The target is the lipase helper protein from Pseudopedobacter.

Target sequence: MKRFFVTASLAMGLLMSAYAQDQKPAVKIPYYSQEFLDELKATPEQKAAINKLMDDFKAESKKVKANTALSEDEKKAEIAKLTKDRTAAYYKVLNEEQNQYIKTKRKQLATEATQTN

Starting nanobody, numbered sequentially along the chain: EVQLLESGGGLVQPGGSLRLSCAASGRPVSELIMAWFRQAPGKERELVSEISLGGGITYADSVKGRFTISRDNSKNTLYLQMNSLKPEDTAVYYCNAIKFDDEYMNIYWGQGTLVTVSS

Co-folded model of the target and the binder:
């Protein structure tokens, strides 16, 4: 426990901020955003298909969350299945070049995170 | 969230074998796109192999036929079986996972495990 010591209010604030920044949070790509879809050069047809995937997932997730016959563990399992299906469908909407772009961006972001941290 | 812990690295002679493991926690590996990357000294991190959500697998050309990626859902673990190892396989090997939520592709990295292939 490297940081169990109590610190002064200013030092506490700085330590908590530095600690939060020293944590390695997930690198995030806003994959459904208009900006990212434009970056992928998604066609209007691809954007419409992707928007539909989001709408369908939201509707189905809401039904699962509202289902009082399911336990919390059962709800989590159903949401996980919906997420898996949605993610597979997302990649299926994209062409090979767009899928390769995402793979390249993942590598690029990993390199940048390593160097900037 | 998702935590990844690699193990199985070490020193091995050329032609030898190692199996790397990546224990995941926080989410089932079946909900993640998972991959192995490696970074040799002085080089950029590169993709070695990836398992997609649908189970499709890709390999870098340099490792095809020698490395096998797999996952065991019951142990929540990703593996990389490395056979016929060469000195150029020397690198820190990193486990990588992607979790999709409603807004983000969330990308997680392990700490890495060192593989040294040397006589």
């Amino acid at each position: 426990m490297k940081r169990f010591f109590v610190t002064a209010s200013l030092a506490m604030g700085l330590l908590m901020s530095a600690y939060a920044q020293d944590q390695k949070p997930a690198v995030k790509i806003p994959y459904y955003s208009q900006e990212f879809l434009d970056e992928l050069k998604a066609t209007p047809e691809q954007k419409a298909a992707i928007n539909k995937l989001m709408d369908d997932f939201k509707a189905e997730s809401k039904k699962v969350k509202a289902n009082t016959a399911l336990s919390e563990d059962e709800k989590k399992a159903e949401i996980a299945k919906l997420t898996k299906d949605r993610t597979a469908a997302y990649y299926k909407v994209l062409n090979e070049e767009q899928n390769q772009y995402i793979k390249t961006k993942r590598k690029q972001l990993a390199t940048e995170a390593t160097q900037t941290n | 969230e998702v935590q990844l812990l690699e193990s199985g690295g070490g020193l091995v002679q050329p032609g030898g074998s190692l199996r790397l493991s990546c224990a995941a926690s926080g989410r089932p590996v079946s909900e993640l796109i998972m991959a192995w990357f490696r970074q040799a000294p002085g080089k950029e991190r590169e993709l070695v192999s990836e398992i997609s959500l649908g189970g499709g697998i890709t390999y870098a050309d340099s490792v095809k036929g020698r490395f096998t990626i797999s996952r065991d859902n019951s142990k929540n673990t990703l593996y990389l079986q490395m056979n016929s190892l060469k000195p150029e396989d020397t690198a820190v090997y990193y486990c990588n996972a992607i979790k999709f939520d409603d807004e983000y592709m969330n990308i997680y990295w392990g700490q890495g495990t060192l593989v040294t292939v040397s006589s």

Nothing here has been measured: every structure and every effect on binding is a model's prediction.

How does M105->L affect the starting binder? M105, in CDR3, pairs its backbone with target I29 and packs against target I29, Y31 and I102.

Result: It probably underperforms the start, which remains the working design. The mutant has no reliable pose. Leucine is also hydrophobic, but its shorter, branched side chain may fit this spot less well than flexible methionine.

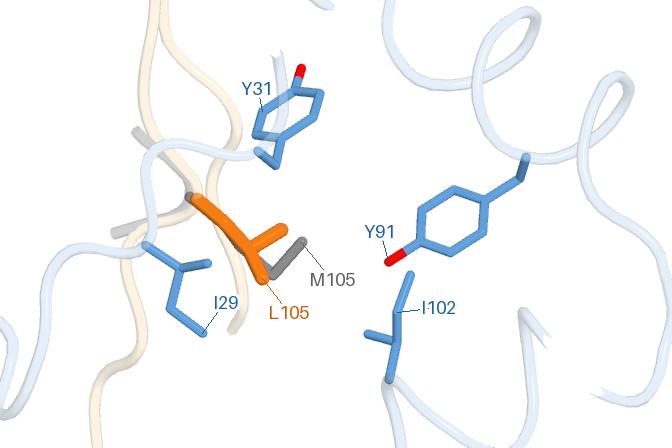
M105->L beside target I29, Y31, Y91 and I102, with the old side chain gray, the new one orange and target residues blue. Each close-up shows one of several predicted models, with close polar atoms joined by dashes; only those that persist from model to model count as bonds in the text.

In what direction, if any, would I98->V move predicted binding? I98, in CDR3, lies against target R106.

Result: Predicted binding stays put, and I98 is retained. Valine still reaches the arginine, so the missing methyl group seems to matter little.

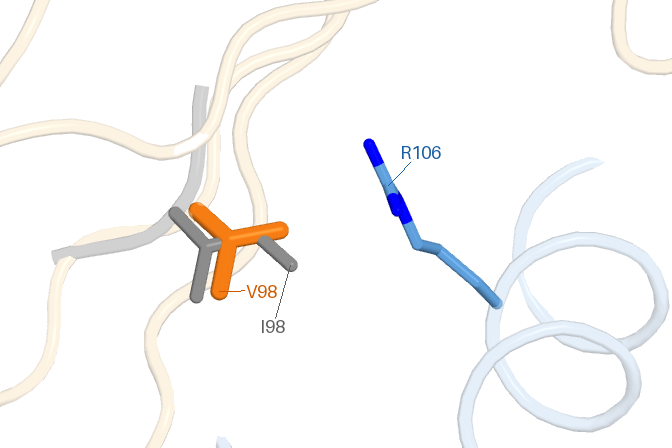
I98->V next to target R106.

Is Y104->D with Y108->R an upgrade or a downgrade? In CDR3, Y104 rests on target K28 and P30, and Y108 on target A26.

Result: A predicted downgrade, so both tyrosines stay. The model cannot place this mutant with confidence. Trading two rings for charges probably costs packing along the target's strand, though either substitution could be responsible.

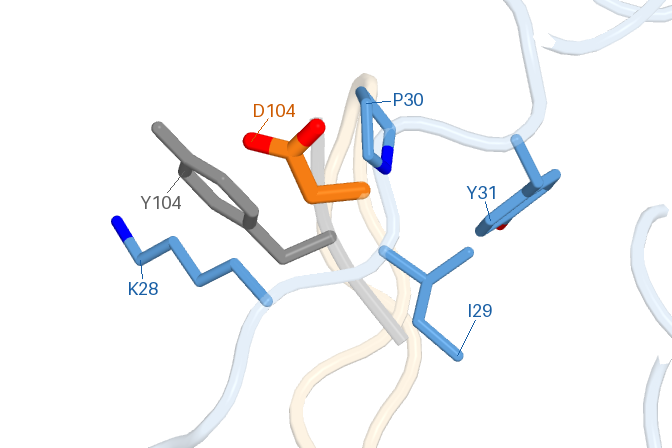
Y104->D with target K28, I29, P30 and Y31.

Which is predicted to bind more tightly, the working design or a mutant with I33->L, F100->Y and N106->Y? I33, in CDR1, packs on target Y91. In CDR3, F100 sits against target Y31, T87 and Y91, while N106 only grazes target V27 and K28.

Result: Neither; they are predicted to be equivalent, and nothing is carried forward. Y100 adds a hydrogen bond to target Y91, and Y106 packs on target A26 and K28. However, L33 leaves target Y91, binder D102 loses its salt bridge to target R86, and binder I107 stops packing on target V27. Gains and losses may cancel.

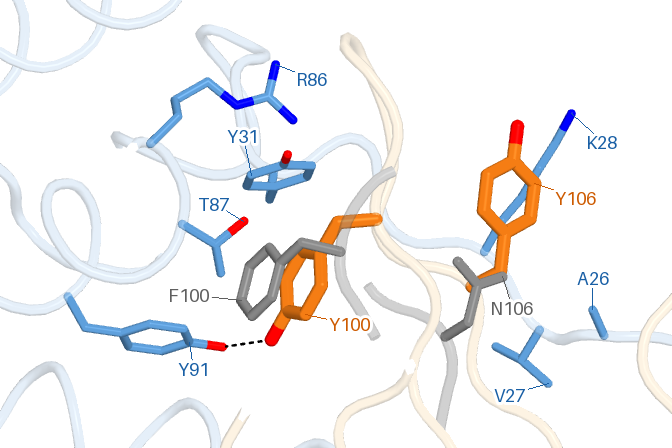
F100->Y and N106->Y among target A26, V27, K28, Y31, R86, T87 and Y91.

Would you expect F100->H to help the binder engage? This replaces only the phenyl ring that meets target Y31, T87 and Y91.

Result: Yes, it should help, and the mutant becomes the working design. Histidine keeps that packing and hydrogen-bonds to target Y91. A compact, polar ring plausibly suits a site lined with hydroxyl groups. Tyrosine made this bond too, but the accompanying substitutions obscure its value.

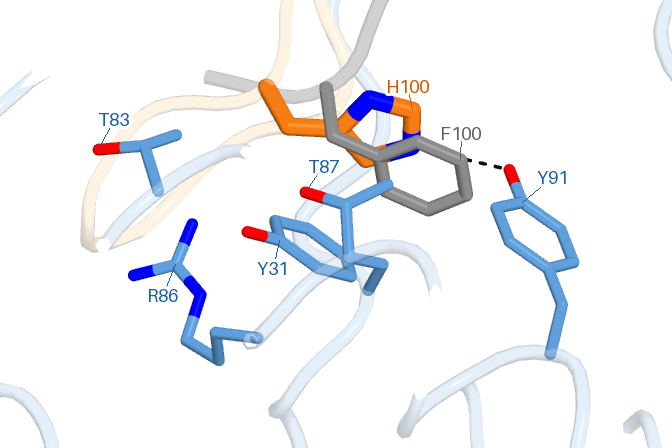
F100->H with target Y31, T83, R86, T87 and Y91.

How do E31->D and M105->R affect the working design? E31, in CDR1, brushes target A80, while M105 lies against target I29, Y31 and I102.

Result: The mutant probably underperforms by a wide margin and is dropped. No convincing pose emerges. Putting a charge among methionine's hydrophobic neighbors is the likelier cause, although E31->D is not tested separately.

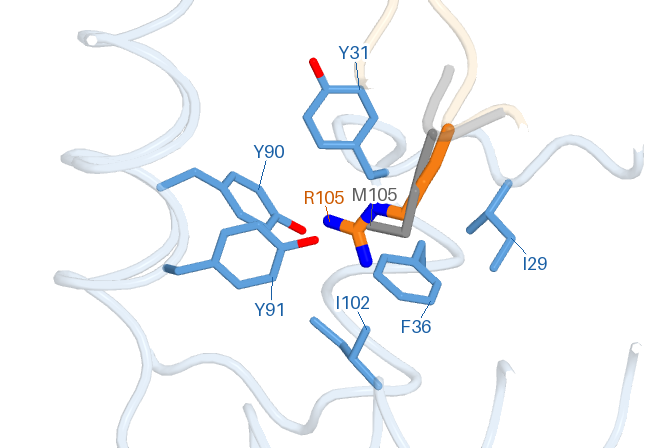
M105->R laid onto the earlier design's pose, with target I29, Y31, F36, Y90, Y91 and I102.

Which way would E50->Q with N96->Y move predicted binding? Both positions meet target R106: E50, in CDR2, through a salt bridge, and N96, in CDR3, through a hydrogen bond and packing.

Result: Sharply downward in the prediction, so the working design stands. The pose becomes uncertain. Glutamine removes the arginine's countercharge and tyrosine may crowd it, so either could disrupt this site.

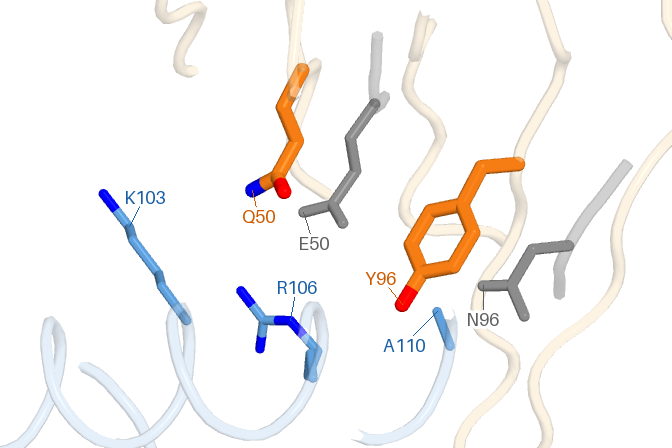
N96->Y and E50->Q near target K103, R106 and A110.

Is H100->F with E103->A an upgrade or a downgrade? H100 packs on target Y31, T87 and Y91, hydrogen-bonding to the last. E103, in CDR3, skims target I29 through Y32.

Result: A large predicted downgrade, and neither is kept. F100 preserves the packing but loses the hydrogen bond. A103 gains a backbone bond to target Y31, while binder F37 and N96 lose packing on target K107 and R106, respectively. Undoing the histidine's earlier gain probably explains part of the drop.

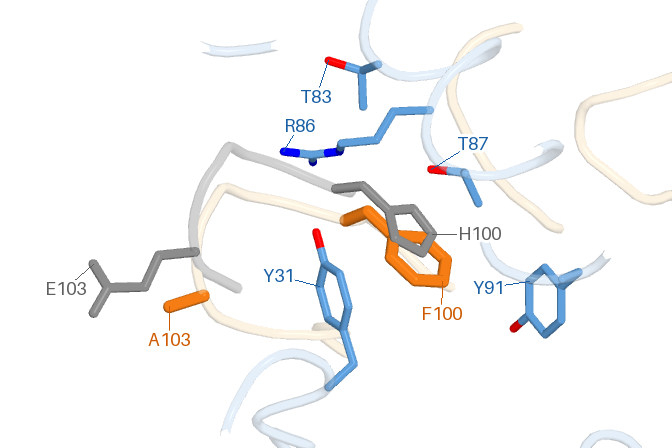
H100->F and E103->A, with target Y31, T83, R86, T87 and Y91.

Which is expected to bind more tightly, the T58->Y mutant or the working design? T58, in CDR2, makes only glancing contact with target K103.

Result: They look equivalent in the model, so T58 stays. Tyrosine hardly touches the lysine either, and some packing lost by binder R45, L53 and N96 has no evident cost.

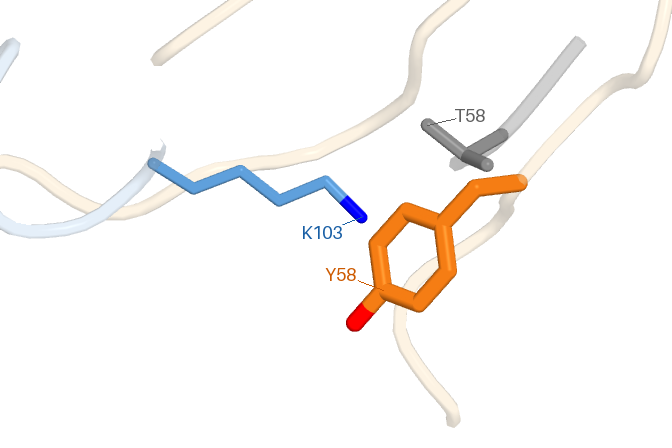
T58->Y beside target K103.

Should H100->I with N106->Y help engagement? H100 bonds to target Y91 and packs on target Y31 and T87 too, whereas N106 sits loosely by target V27 and K28.

Result: No, it should greatly hinder engagement, and both are discarded. The model finds no dependable pose. Since Y106 appeared in an earlier neutral mutant, suspicion falls on isoleucine, which offers neither a flat ring nor a side-chain hydrogen bond.

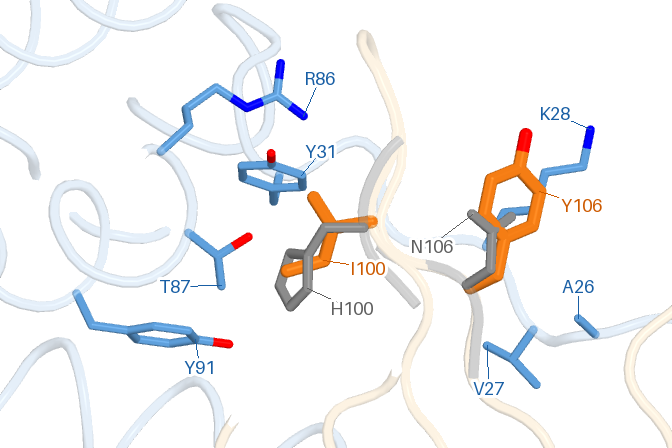
H100->I and N106->Y with target A26, V27, K28, Y31, R86, T87 and Y91.

How does the binder fare with I33->V, I98->L and E103->G? I33 packs on target Y91, I98 on target R106, and E103 lightly touches target I29 through Y32.

Result: It probably falls far below the working design, which is kept. Its placement is unresolved. Glycine could loosen CDR3 and valine could fall short of target Y91, but the three effects cannot be separated.

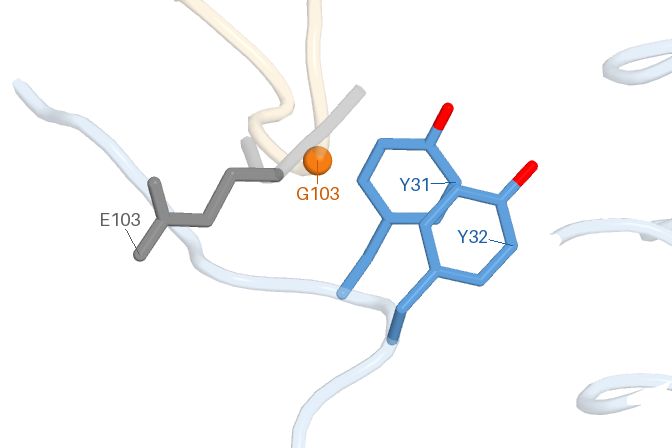
E103->G near target Y31 and Y32.

In what direction would I98->L with N106->E move predicted binding? I98 leans on target R106, and binder N106 scarcely reaches target V27 and K28.

Result: Upward, the model predicts, and this becomes the working design. L98 still packs on target R106, and E106 now packs on target K28, though binder N96, I107 and W109 each lose some packing. Leucine's shape or a negative charge near the lysine might help, but no new salt bridge appears.

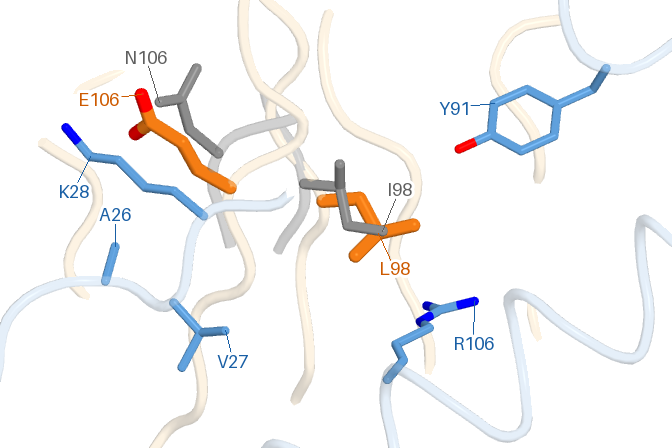
N106->E and I98->L with target A26, V27, K28, Y91 and R106.

Is T58->Y an upgrade or a downgrade on this background? Here T58 has no consistent contact with the target.

Result: Neither; it is a predicted sideways move and is not adopted. Tyrosine merely brushes target K103, suggesting that this position is too peripheral to contribute much.

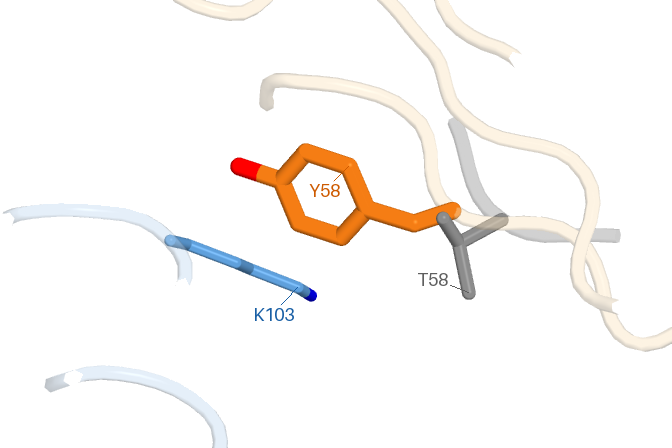
T58->Y and target K103.

Which is predicted to bind more tightly, the working design or a mutant with E106->N and I107->V? E106 packs on target K28. I107, in CDR3, pairs its backbone with target V27 and packs on target R106.

Result: The prediction is a tie, leaving the working design unchanged. N106 packs on target P25, while V107 packs on target V27 and makes backbone bonds to target A26 and V27. Backbone pairing may be what matters most here, and either side chain allows it.

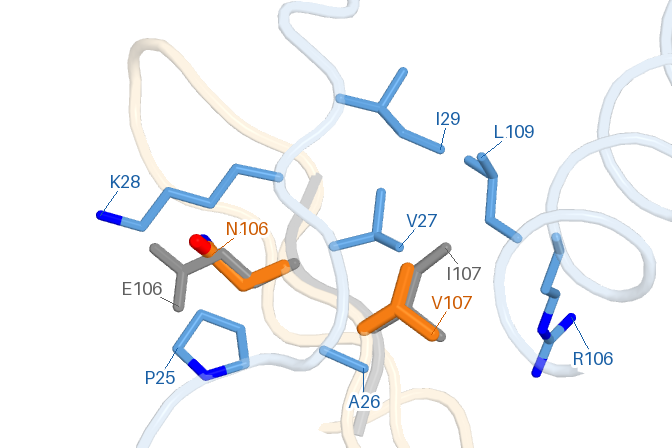
I107->V and E106->N with target P25, A26, V27, K28, I29, R106 and L109.

Would K99->Y, E103->K and I107->V help engagement? K99, in CDR3, has no steady partner, E103 grazes target I29 through Y32, and I107 contacts target V27 and R106.

Result: Yes, they should help, and all three enter the working design. Y99 packs on target T83, K103 remains peripheral, and V107 keeps the backbone pairing. Binder H100 and D102 gain backbone hydrogen bonds to target R86 and Y32, respectively, and Y104 reaches target I29, although D102 loses its salt bridge. The new tyrosine contact may help seat the loop, but the gain belongs to the set.

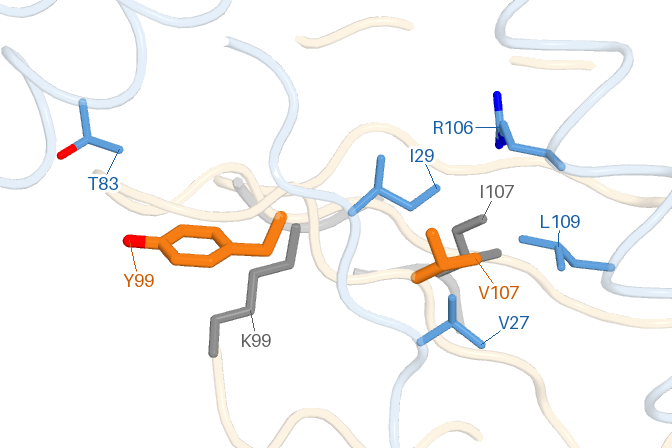
I107->V and K99->Y with target V27, I29, T83, R106 and L109.

How does Y104->S affect the binder? Y104 now spans target K28, I29 and P30.

Result: It probably underperforms badly, so tyrosine stays. Serine packs only on target K28, and the new contacts from binder Y99, H100 and D102 disappear. Fresh bonds from D102 to target R86 and E106 to target K28 do not compensate. The ring seems to support the surrounding loop as well as cover the strand.

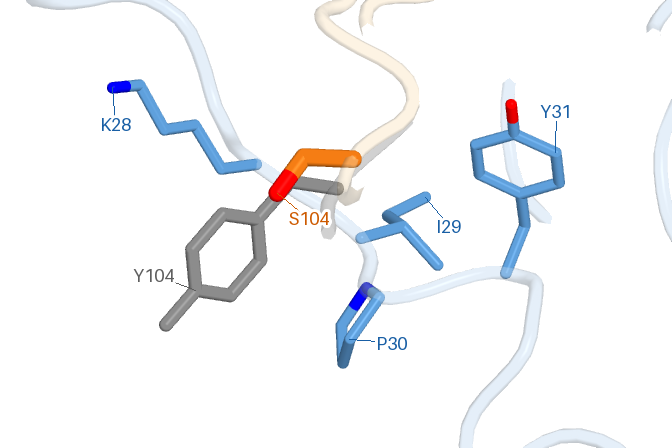
Y104->S with target K28, I29, P30 and Y31.

Which way would Y104->F with E106->N move predicted binding? Y104 covers target K28 through P30, and E106 rests against target K28.

Result: Upward in the prediction, giving a new working design. F104 keeps the ring's packing, N106 hydrogen-bonds to target K28, and binder D102 regains its salt bridge to target R86. The tyrosine hydroxyl appears dispensable, though either substitution could supply the gain.

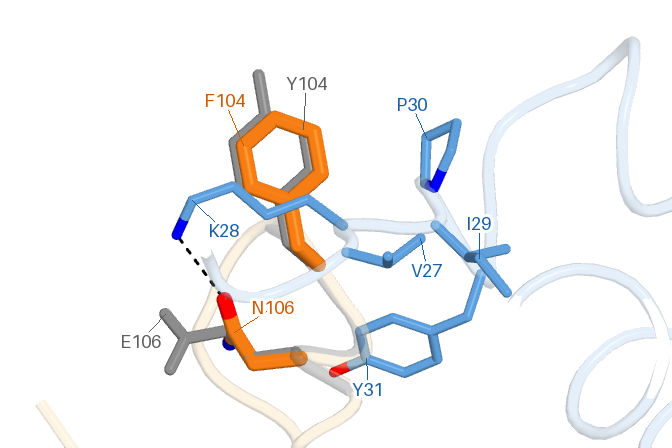
Y104->F and E106->N with target V27, K28, I29, P30 and Y31.

Is L98->I with F104->Y an upgrade or a downgrade? L98 packs on target R106, and F104 on target K28 through P30.

Result: A predicted downgrade, so L98 and F104 remain. Both replacements keep the same partners, while binder H100 gains packing on target Y90 and framework L47 loses it on target K103. These contacts do not readily explain the decline.

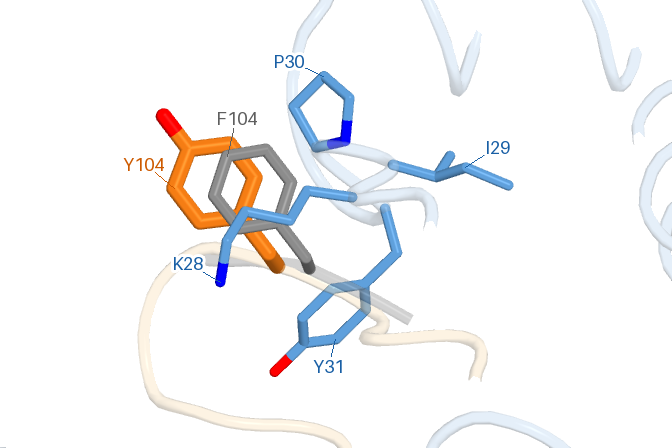
F104->Y with target K28, I29, P30 and Y31.

Which is expected to bind more tightly, the working design or a mutant with S30->G, L98->N and D102->G? S30, in CDR1, grazes target K84, and L98 packs on target R106. D102, in CDR3, forms a salt bridge with target R86 and a backbone hydrogen bond with target Y32.

Result: The working design, by a large predicted margin, so it is kept. N98 still touches the arginine, but G102 trades the aspartate's contacts for a backbone bond to target Y31. The pose shifts, and binder I33, F37 and R45 lose packing. An earlier mutant improved despite losing this salt bridge, so added flexibility or the polar residue at 98 may also contribute.

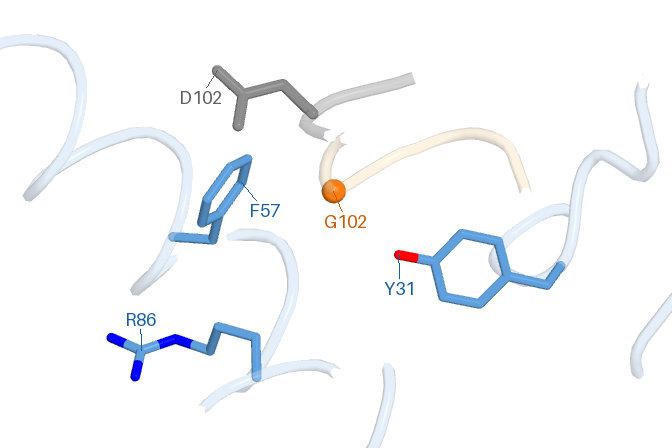
D102->G with target Y31, F57 and R86.

The best design overall carries I98->L, K99->Y, F100->H, E103->K, Y104->F and I107->V. It has a confidently modelled interface and is predicted to bind far better than the start.

Final sequence: EVQLLESGGGLVQPGGSLRLSCAASGRPVSELIMAWFRQAPGKERELVSEISLGGGITYADSVKGRFTISRDNSKNTLYLQMNSLKPEDTAVYYCNALYHDDKFMNVYWGQGTLVTVSS

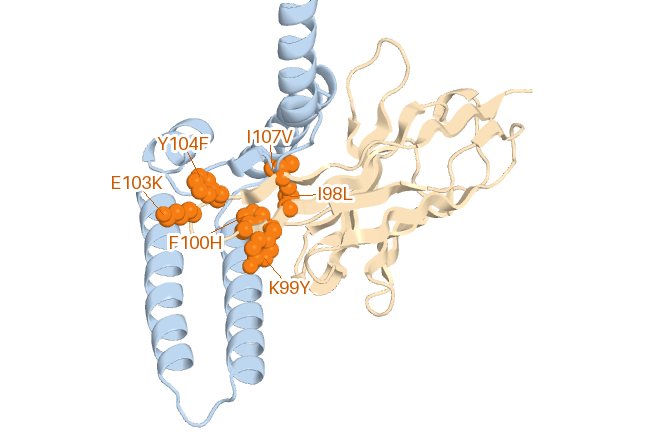
The final complex, with the target pale blue, the binder pale orange and side chains that differ from the start as orange spheres.

For this target, the predictions favor a CDR3 that pairs along its strand, with binder M105 and V107 making backbone bonds to target I29 and V27. They favor methionine at 105 against target I29, Y31 and I102, and an aromatic ring at 104, phenylalanine in the best design, over target K28 through P30. At binder 100 they favor histidine, which packs among target Y31, T87 and Y91 and hydrogen-bonds to Y91.

With less certainty, since these positions mostly changed in groups, they favor acidic E50, small polar N96 and aliphatic L98 around target R106, along with D102 by target R86 and Y99 on target T83. Binder 106 accepts several side chains, and tyrosine at 58 adds nothing evident. The predictions argue against shrinking the ring at 104 or swapping M105 for leucine. More tentatively, they warn against charge at 104 or 105, isoleucine at 100, glycine at 102 or 103, and removing the acid or adding bulk beside target R106.